Editing a minibinder against a Periweissella enzyme-family protein

The target is a carboxymuconolactone decarboxylase family protein from Periweissella.

Target sequence: MEEKLKYNTTIGEQIGYLVKMDQTNLAATTLESDLIELVNIFVSQINGCAFCTNAHLKKARKVNTDERKLTFLPVWKEAHLYTEREQMALDLAYKITNIQNYVVTDGYYHRVRTIFSEKEYLELILVINNINFWNRMMLATGNSSITE

Starting binder, 70 residues: GLEELRAEAERLLEEQRARGLAPLYVEIHTQMLAEIAADKGDEAKHERVVRIMIESIEIALAADDARRRQ

Here is the predicted structure of the unmutated complex.
């Protein structure tokens, strides 16, 4: 998409409240920030949003995330670099991002609950939905490229 | 007025950036302030947008302050 929409001023109040909601969610969560950034980067890579990928790579590096974890994210299942929590979070992120192709069964949910509390599971869904929202906003408005 | 609100938002945003908090939203807010500065449109609308932005940044900074005390 070559046209760049100025969504920030055109619907600025609506965007402002959506950002405020996201920052409120981040302020309330006890999920570890490096886990959140791995999910953000991974989902942004799936959706093809370079702007979002770049922004979250900067955050991950600032919190000293292992560079190998960042490099091998697209092939995380075969890299054997990720903790049990990270593996489950990445698996859930993939399924929710491709929700039309997967069913979250009771069995799958109970497996996630052996690693995450109910609160953490719900917050993880919020994290995944938030990054998908911004990926889609950037892609659909011509704002997904890396900018200077 | 709008000029004072924008100045406050810019100061808070730079503090958020310096702390490395939520880089995606820092970039979104940066773009928002630039577009508001370039648009001579509805000042009342712009003021409402900047007030929401300030509140959002304050949430991020307050949460970071609380984590640093722990």
């Amino acid at each position: 998409m070559e046209e760049k929409l100025k969504y920030n001023t055109t619907i600025g109040e609506q965007i402002g409240y959506l950002v405020k909601m996201d920052q409120t969610n981040l302020a309330a969560t006890t999920l570890e920030s490096d886990l959140i950034e791995l999910v953000n980067i991974f989902v942004s890579q799936i959706n093809g949003c370079a702007f979002c990928t770049n922004a979250h790579l900067k955050k991950a590096r600032k919190v000293n995330t292992d560079e190998r974890k960042l490099t091998f994210l697209p092939v995380w299942k075969e890299a054997h670099l990720y903790t049990e929590r990270e593996q489950m979070a990445l698996d859930l992120a993939y399924k929710i991002t491709n929700i039309q192709n997967y069913v979250v069964t009771d069995g799958y949910y109970h497996r996630v609950r052996t690693i995450f509390s109910e609160k953490e599971y719900l917050e993880l869904i919020l994290v995944i939905n938030n990054i998908n929202f911004w990926n889609r906003m950037m892609l659909a408005t011509g704002n997904s490229s890396i900018t200077e | 007025g709008l000029e004072e609100l924008r100045a406050e938002a810019e100061r808070l945003l730079e503090e958020q950036r310096a702390r490395g908090l939520a880089p995606l939203y820092v970039e979104i807010h940066t773009q928002m302030l630039a577009e508001i500065a370039a648009d001579k449109g509805d000042e009342a609308k712009h003021e409402r947008v900047v007030r929401i932005m300030i509140e959002s940044i304050e949430i991020a900074l307050a949460a970071d302050d609380a984590r640093r005390r722990q």

All structures and binding outcomes here are computed predictions, and none has been measured.

What happens when the binder takes G20D+I36Q+R48N+V49S?

Result: It ranks lower than the start and has no reliable pose. In the starting binder, Gly20 makes a backbone hydrogen bond to target Lys59, and Ile36 grazes target Thr9. On the binder's third helix, Arg48 forms a salt bridge with target Glu13, and Val49 packs against target Gly12 and Glu13. Losing that charge pair and nonpolar contact could hurt, but no single edit can be blamed.

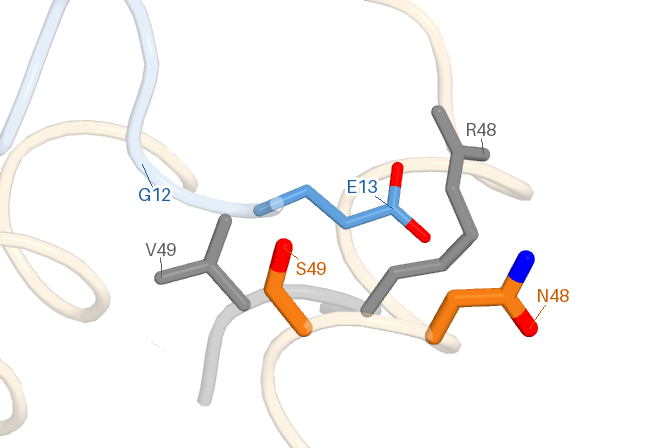
V49S and R48N beside target Gly12 and Glu13, with old side chains gray, new ones orange and target residues blue. Only one of the repeated predictions is pictured each time, with dashes for its possible hydrogen bonds; only those that persist from model to model count as bonds in the text.

What does V49I do by itself?

Result: This step ranks higher and becomes the parent sequence, the design that further edits build on. Isoleucine keeps valine's contacts with target Gly12 and Glu13, while binder Glu35 gains packing against target Asn8. Glycine has no side chain, so an extra carbon may help fill the space above it.

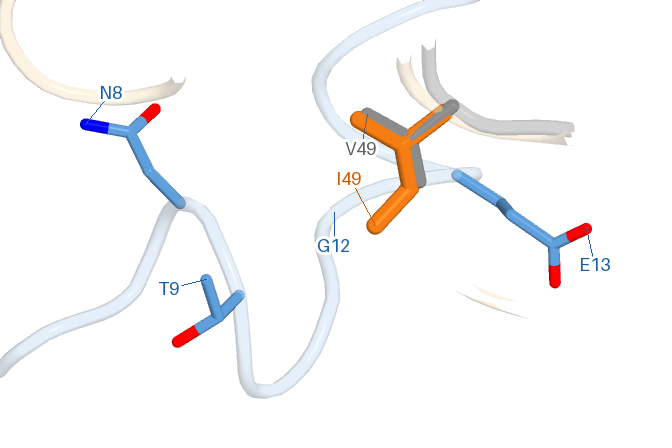
V49I with target Asn8, Thr9, Gly12 and Glu13.

How does the new parent sequence fare with I28V+A60L?

Result: The pair ranks lower. Binder Ile28, on the second helix, rests against target Trp134, whereas the shorter valine only brushes target Asn8 and Val19. Leu60 packs on target Gln23 and Ala27, and binder Ser56 gains a hydrogen bond to that glutamine. However, binder Leu24 leaves target Phe51 and Trp134, and binder Gly20 loses its bond to target Lys59. The new contacts seem a poor exchange for the aromatic packing.

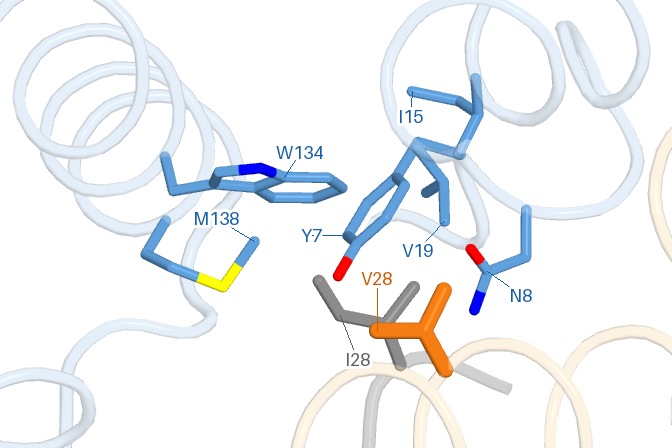
I28V amid target Tyr7, Asn8, Ile15, Val19, Trp134 and Met138.

And Y25H+Q31R, both on the second helix?

Result: These edits also rank lower. Binder Tyr25 packs against target Val19, Asp22, Gln23 and Trp134, and hydrogen bonds to Asp22 and Asn130. Histidine keeps the Asp22 bond and adds one to Gln23, but no longer reaches Trp134 or Asn130. Binder Arg31 picks up target Phe51, where glutamine only skimmed target Asn8. The smaller ring is a plausible cause, though it is not tested alone.

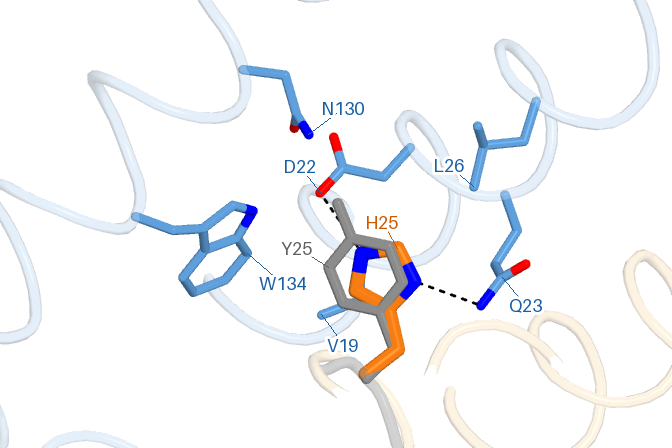
Y25H with target Val19, Asp22, Gln23, Leu26, Asn130 and Trp134.

What if tryptophans replace two glutamates, in E35W+E55W?

Result: The design ranks far lower, and the model cannot place it with confidence. Binder Glu35 lies along the target loop at Lys6, Asn8 and Thr9, hydrogen bonding to the latter two. Binder Glu55 makes a salt bridge with target Lys20. Bulky, uncharged rings probably suit one or both of these polar sites badly.

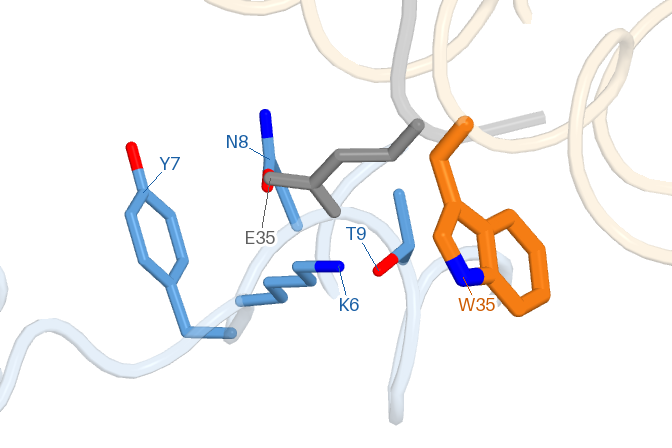
E35W next to target Lys6, Tyr7, Asn8 and Thr9.

Does reversing a charge with E27K matter?

Result: This single edit ranks far lower and leaves the pose uncertain. Binder Glu27 packs on target Phe51, which hardly explains so large an effect. Target Lys58 is nearby, so repulsion between lysines is one possibility.

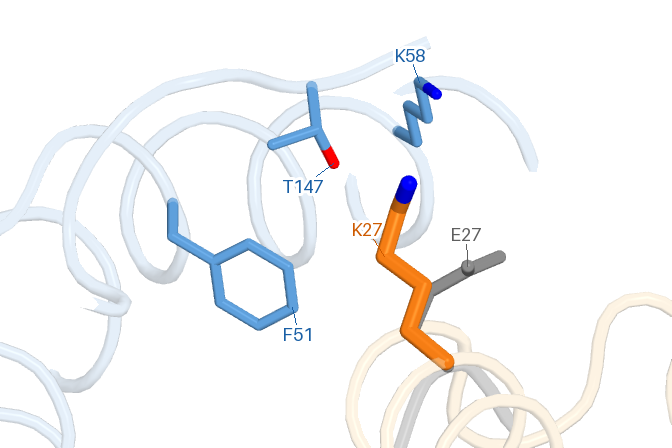
E27K near target Phe51, Lys58 and Thr147.

What comes of L21M+I59R?

Result: Together they rank far lower, with no dependable pose. Binder Leu21, in a loop, makes only glancing contact with target Lys59. Binder Ile59, on the third helix, packs against target Lys20 and Gln23, so it has more to lose, but this step cannot separate the edits.

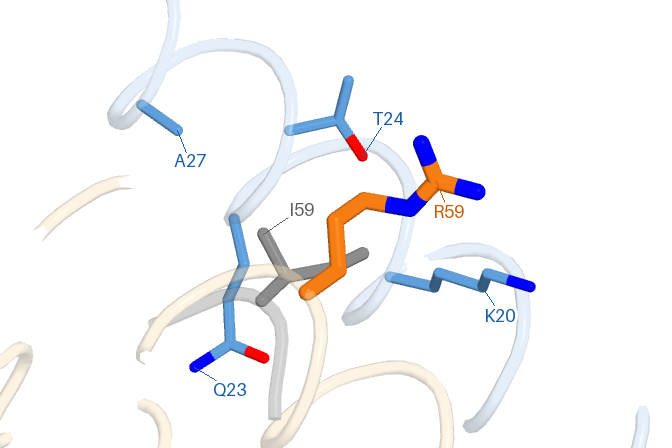
I59R facing target Lys20, Gln23, Thr24 and Ala27.

What about I59R alone?

Result: Again the design ranks far lower and lacks a reliable pose, so the edit at 21 is not needed for the drop. Isoleucine can lie against the carbon stretch of target Lys20. Arginine presumably gives up that compact fit while bringing a positive charge close to another.

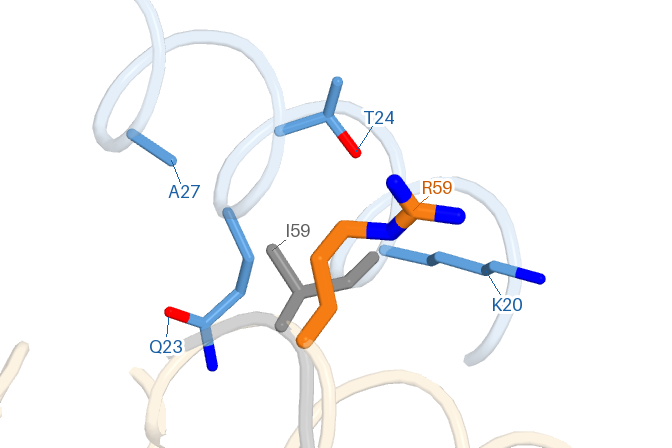
I59R on its own, with target Lys20, Gln23, Thr24 and Ala27.

How does L24Y, on the second helix, compare with the parent sequence?

Result: Tyrosine ranks lower. Binder Leu24 sits among target Phe51, Ala55, His56 and Trp134. Tyrosine keeps those neighbors and adds Cys52, while binder Met32 gains target Gly12. The contacts do not explain the decline, although a rigid ring with a polar tip may fit this largely nonpolar site awkwardly.

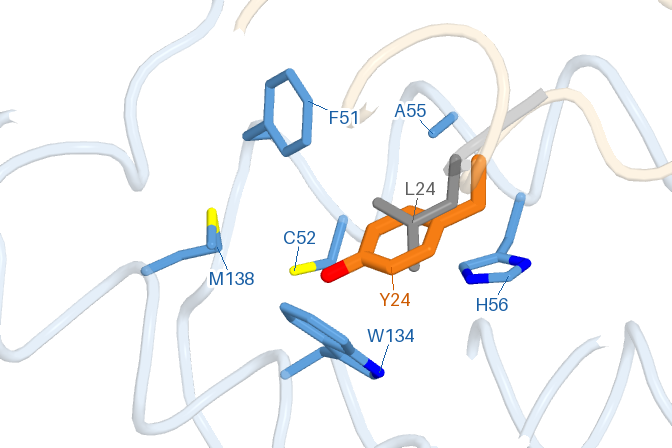
L24Y among target Phe51, Cys52, Ala55, His56, Trp134 and Met138.

What is the effect of K45F, on the third helix?

Result: It ranks far lower, and no trustworthy pose emerges. Binder Lys45 hydrogen bonds to the backbone of target Thr9 and Thr10. A loop's exposed carbonyl oxygens welcome hydrogen bond donors, and the phenylalanine side chain has none, which probably accounts for the fall.

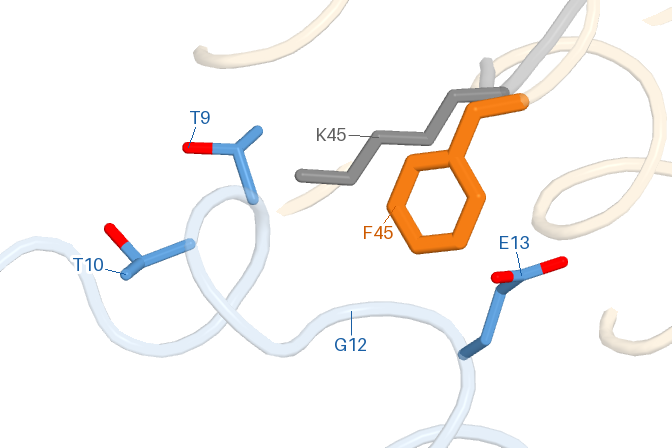
K45F, overlaid on the earlier design's pose, with target Thr9, Thr10, Gly12 and Glu13.

Does I59K behave differently from I59R?

Result: Lysine likewise ranks far lower, with the pose unresolved. It too replaces the isoleucine that packs on target Lys20 and Gln23 with a long, positive side chain. The agreement suggests that this site dislikes positive charge, needs branched nonpolar packing, or both.

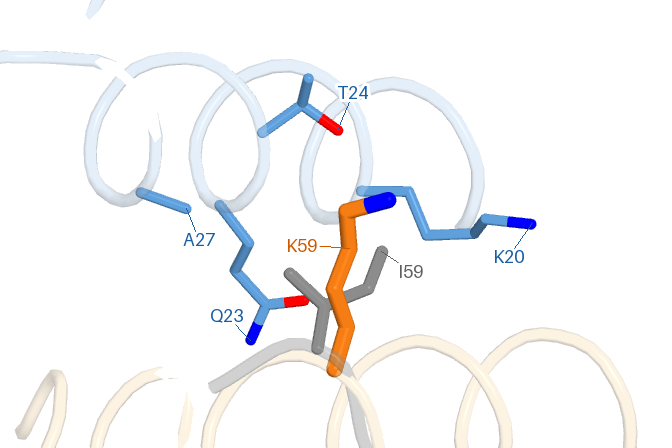
I59K facing target Lys20, Gln23, Thr24 and Ala27.

Where does Q16L+L24A+Y25F+I52R land?

Result: The combination ranks far lower and cannot be placed reliably. Binder Gln16 only grazes target Gln23, but the other positions are well engaged. Ala24 removes most of the side chain that meets target Phe51 and Trp134. Phe25 lacks the hydroxyl for bonding to target Asp22 and Asn130. Arg52 replaces an isoleucine lying across target Glu13, Gly16 and Tyr17. Any of these could contribute.

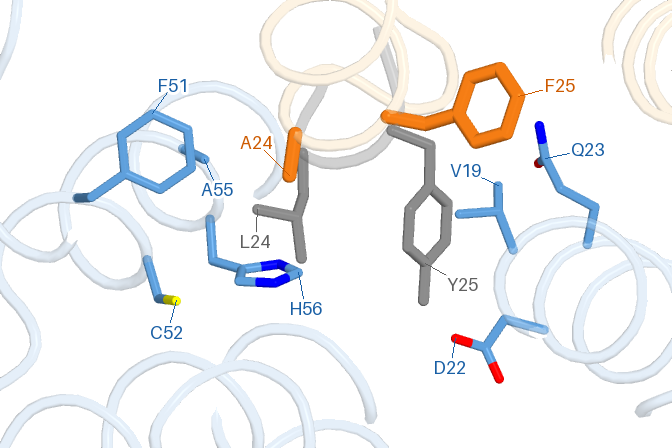
Y25F and L24A, overlaid on the earlier design's pose, with target Val19, Asp22, Gln23, Phe51, Cys52, Ala55 and His56.

What happens with M32S+E35N, on the second helix?

Result: The pair ranks higher and is carried forward. Binder Met32 packs on target Asn8 and Ile15; serine gives up Ile15 but hydrogen bonds to the Asn8 backbone. Binder Asn35 retains contact with target Lys6 and a bond to Asn8, while shedding glutamate's bonds to Thr9. Elsewhere, the backbone of binder Ile28 bonds to target Asn8, and binder Ile49 reaches target Thr9. Shorter side chains may let the target loop settle closer, though the credit cannot be divided.

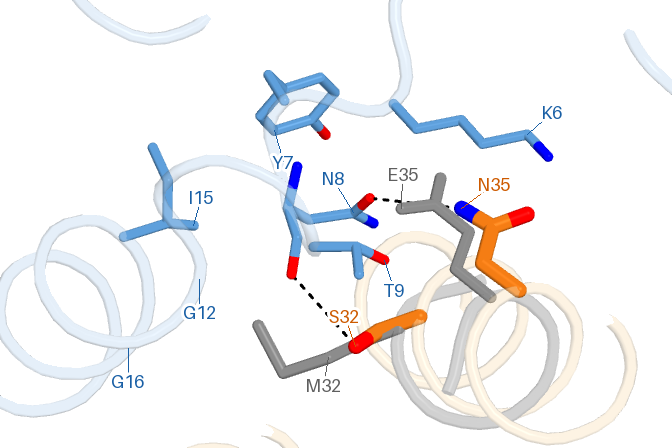
E35N and M32S with target Lys6, Tyr7, Asn8, Thr9, Gly12, Ile15 and Gly16.

How does L24M fare on this background?

Result: Methionine ranks higher and joins the parent sequence. It touches the same target residues that leucine now does, namely Phe51, Cys52, Ala55, His56 and Trp134, and binder Ile28 gains contact with Phe51. A flexible, unbranched nonpolar chain may adapt to this site better than leucine or tyrosine.

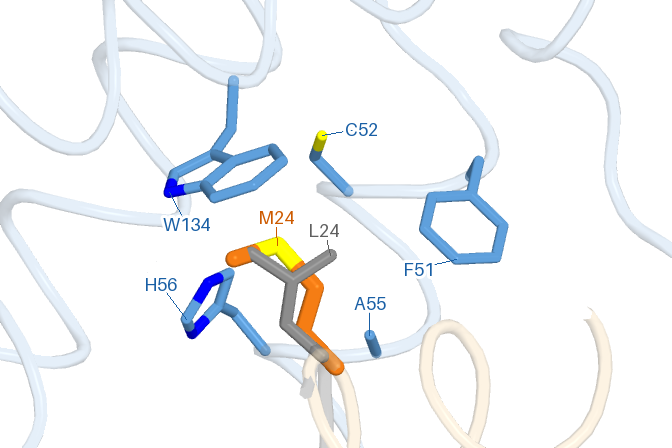
L24M among target Phe51, Cys52, Ala55, His56 and Trp134.

What about exchanging one positive residue for another with K45R?

Result: The design ranks about level with the parent sequence, so lysine stays. Arginine bonds to the backbone of target Thr9 but not Thr10. Binder Asn35 gains a bond to target Thr9, while binder Ile49 loses contact with it. Set beside phenylalanine, this suggests that a long, positive hydrogen bond donor is what the position needs.

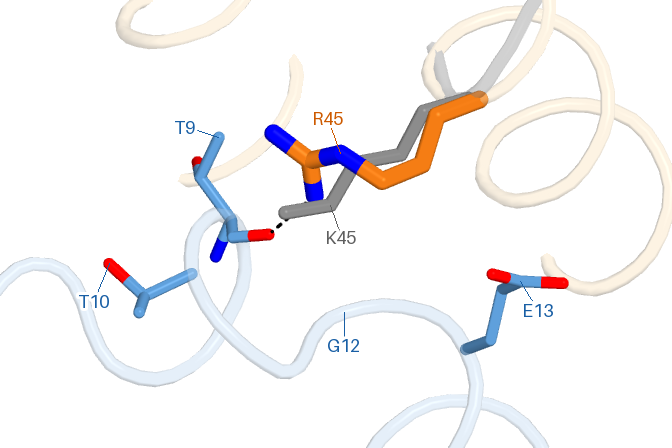
K45R with target Thr9, Thr10, Gly12 and Glu13.

What does Q16E+H29E+S32A+E43R do?

Result: This set ranks higher and is kept. On the binder's first helix, Glu16 hydrogen bonds to target Gln23, which glutamine merely brushed. Binder Ala32 packs on target Asn8 as serine does, so a hydroxyl appears unnecessary there. Binder position 29 still only skims target Val19, and position 43 makes no lasting contact either way. The backbone of binder Leu21 now bonds to target Lys59, binder Ile28 meets target Tyr7, and binder Ile36 packs on target Thr9. Which edit drives the gain is unresolved.

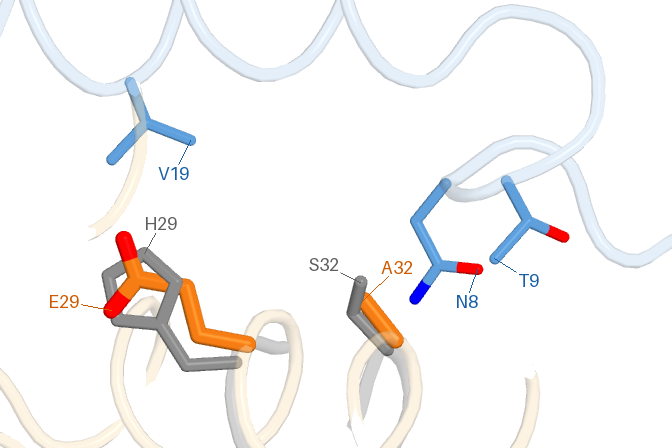
S32A and H29E with target Asn8, Thr9 and Val19.

That design is the best overall. It carries Q16E+L24M+H29E+M32A+E35N+E43R+V49I, ranks far higher than the start, and has a confidently predicted interface.

Final binder: GLEELRAEAERLLEEERARGLAPMYVEIETQALANIAADKGDRAKHERIVRIMIESIEIALAADDARRRQ

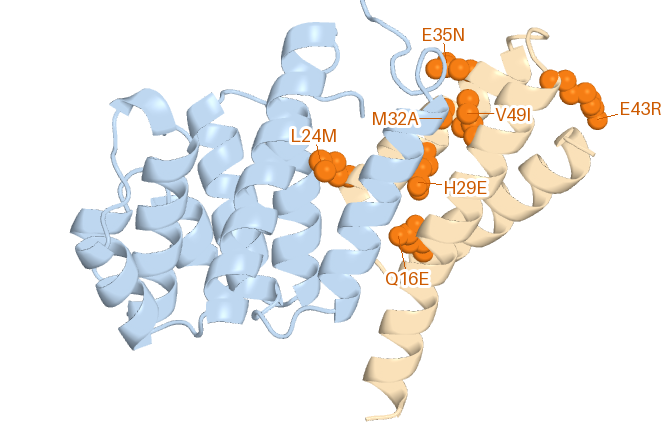
The whole final complex, with the target pale blue, the binder pale orange and the side chains that differ from the start as orange spheres.

So what does this target want from a binder? Around target Phe51 and Trp134, the predictions favor nonpolar packing from the binder's second helix, with flexible methionine at 24 and isoleucine at 28. Tyrosine at binder position 25 adds hydrogen bonds to target Asp22, Asn130 and Trp134, and glutamate is preferred to lysine at 27. The support for positions 25 and 28 comes only from combined edits.

Along the target loop from Lys6 to Thr10, the predictions favor short side chains at binder positions 32 and 35, judged together, and lysine or arginine at 45 to bond with the backbone. Against the target helix from Gly12 to Gln23, the favored design lays isoleucines at binder positions 49, 52 and 59. It flanks them with salt bridges, from binder Arg48 to target Glu13 and from binder Glu55 to target Lys20, though neither bridge is tested alone.

The clearest things to avoid, according to the predictions, are lysine at binder position 27, phenylalanine at 45, and lysine or arginine at 59. Tyrosine at 24 costs less but still ranks lower, a reminder that touching more of the target need not improve predicted binding.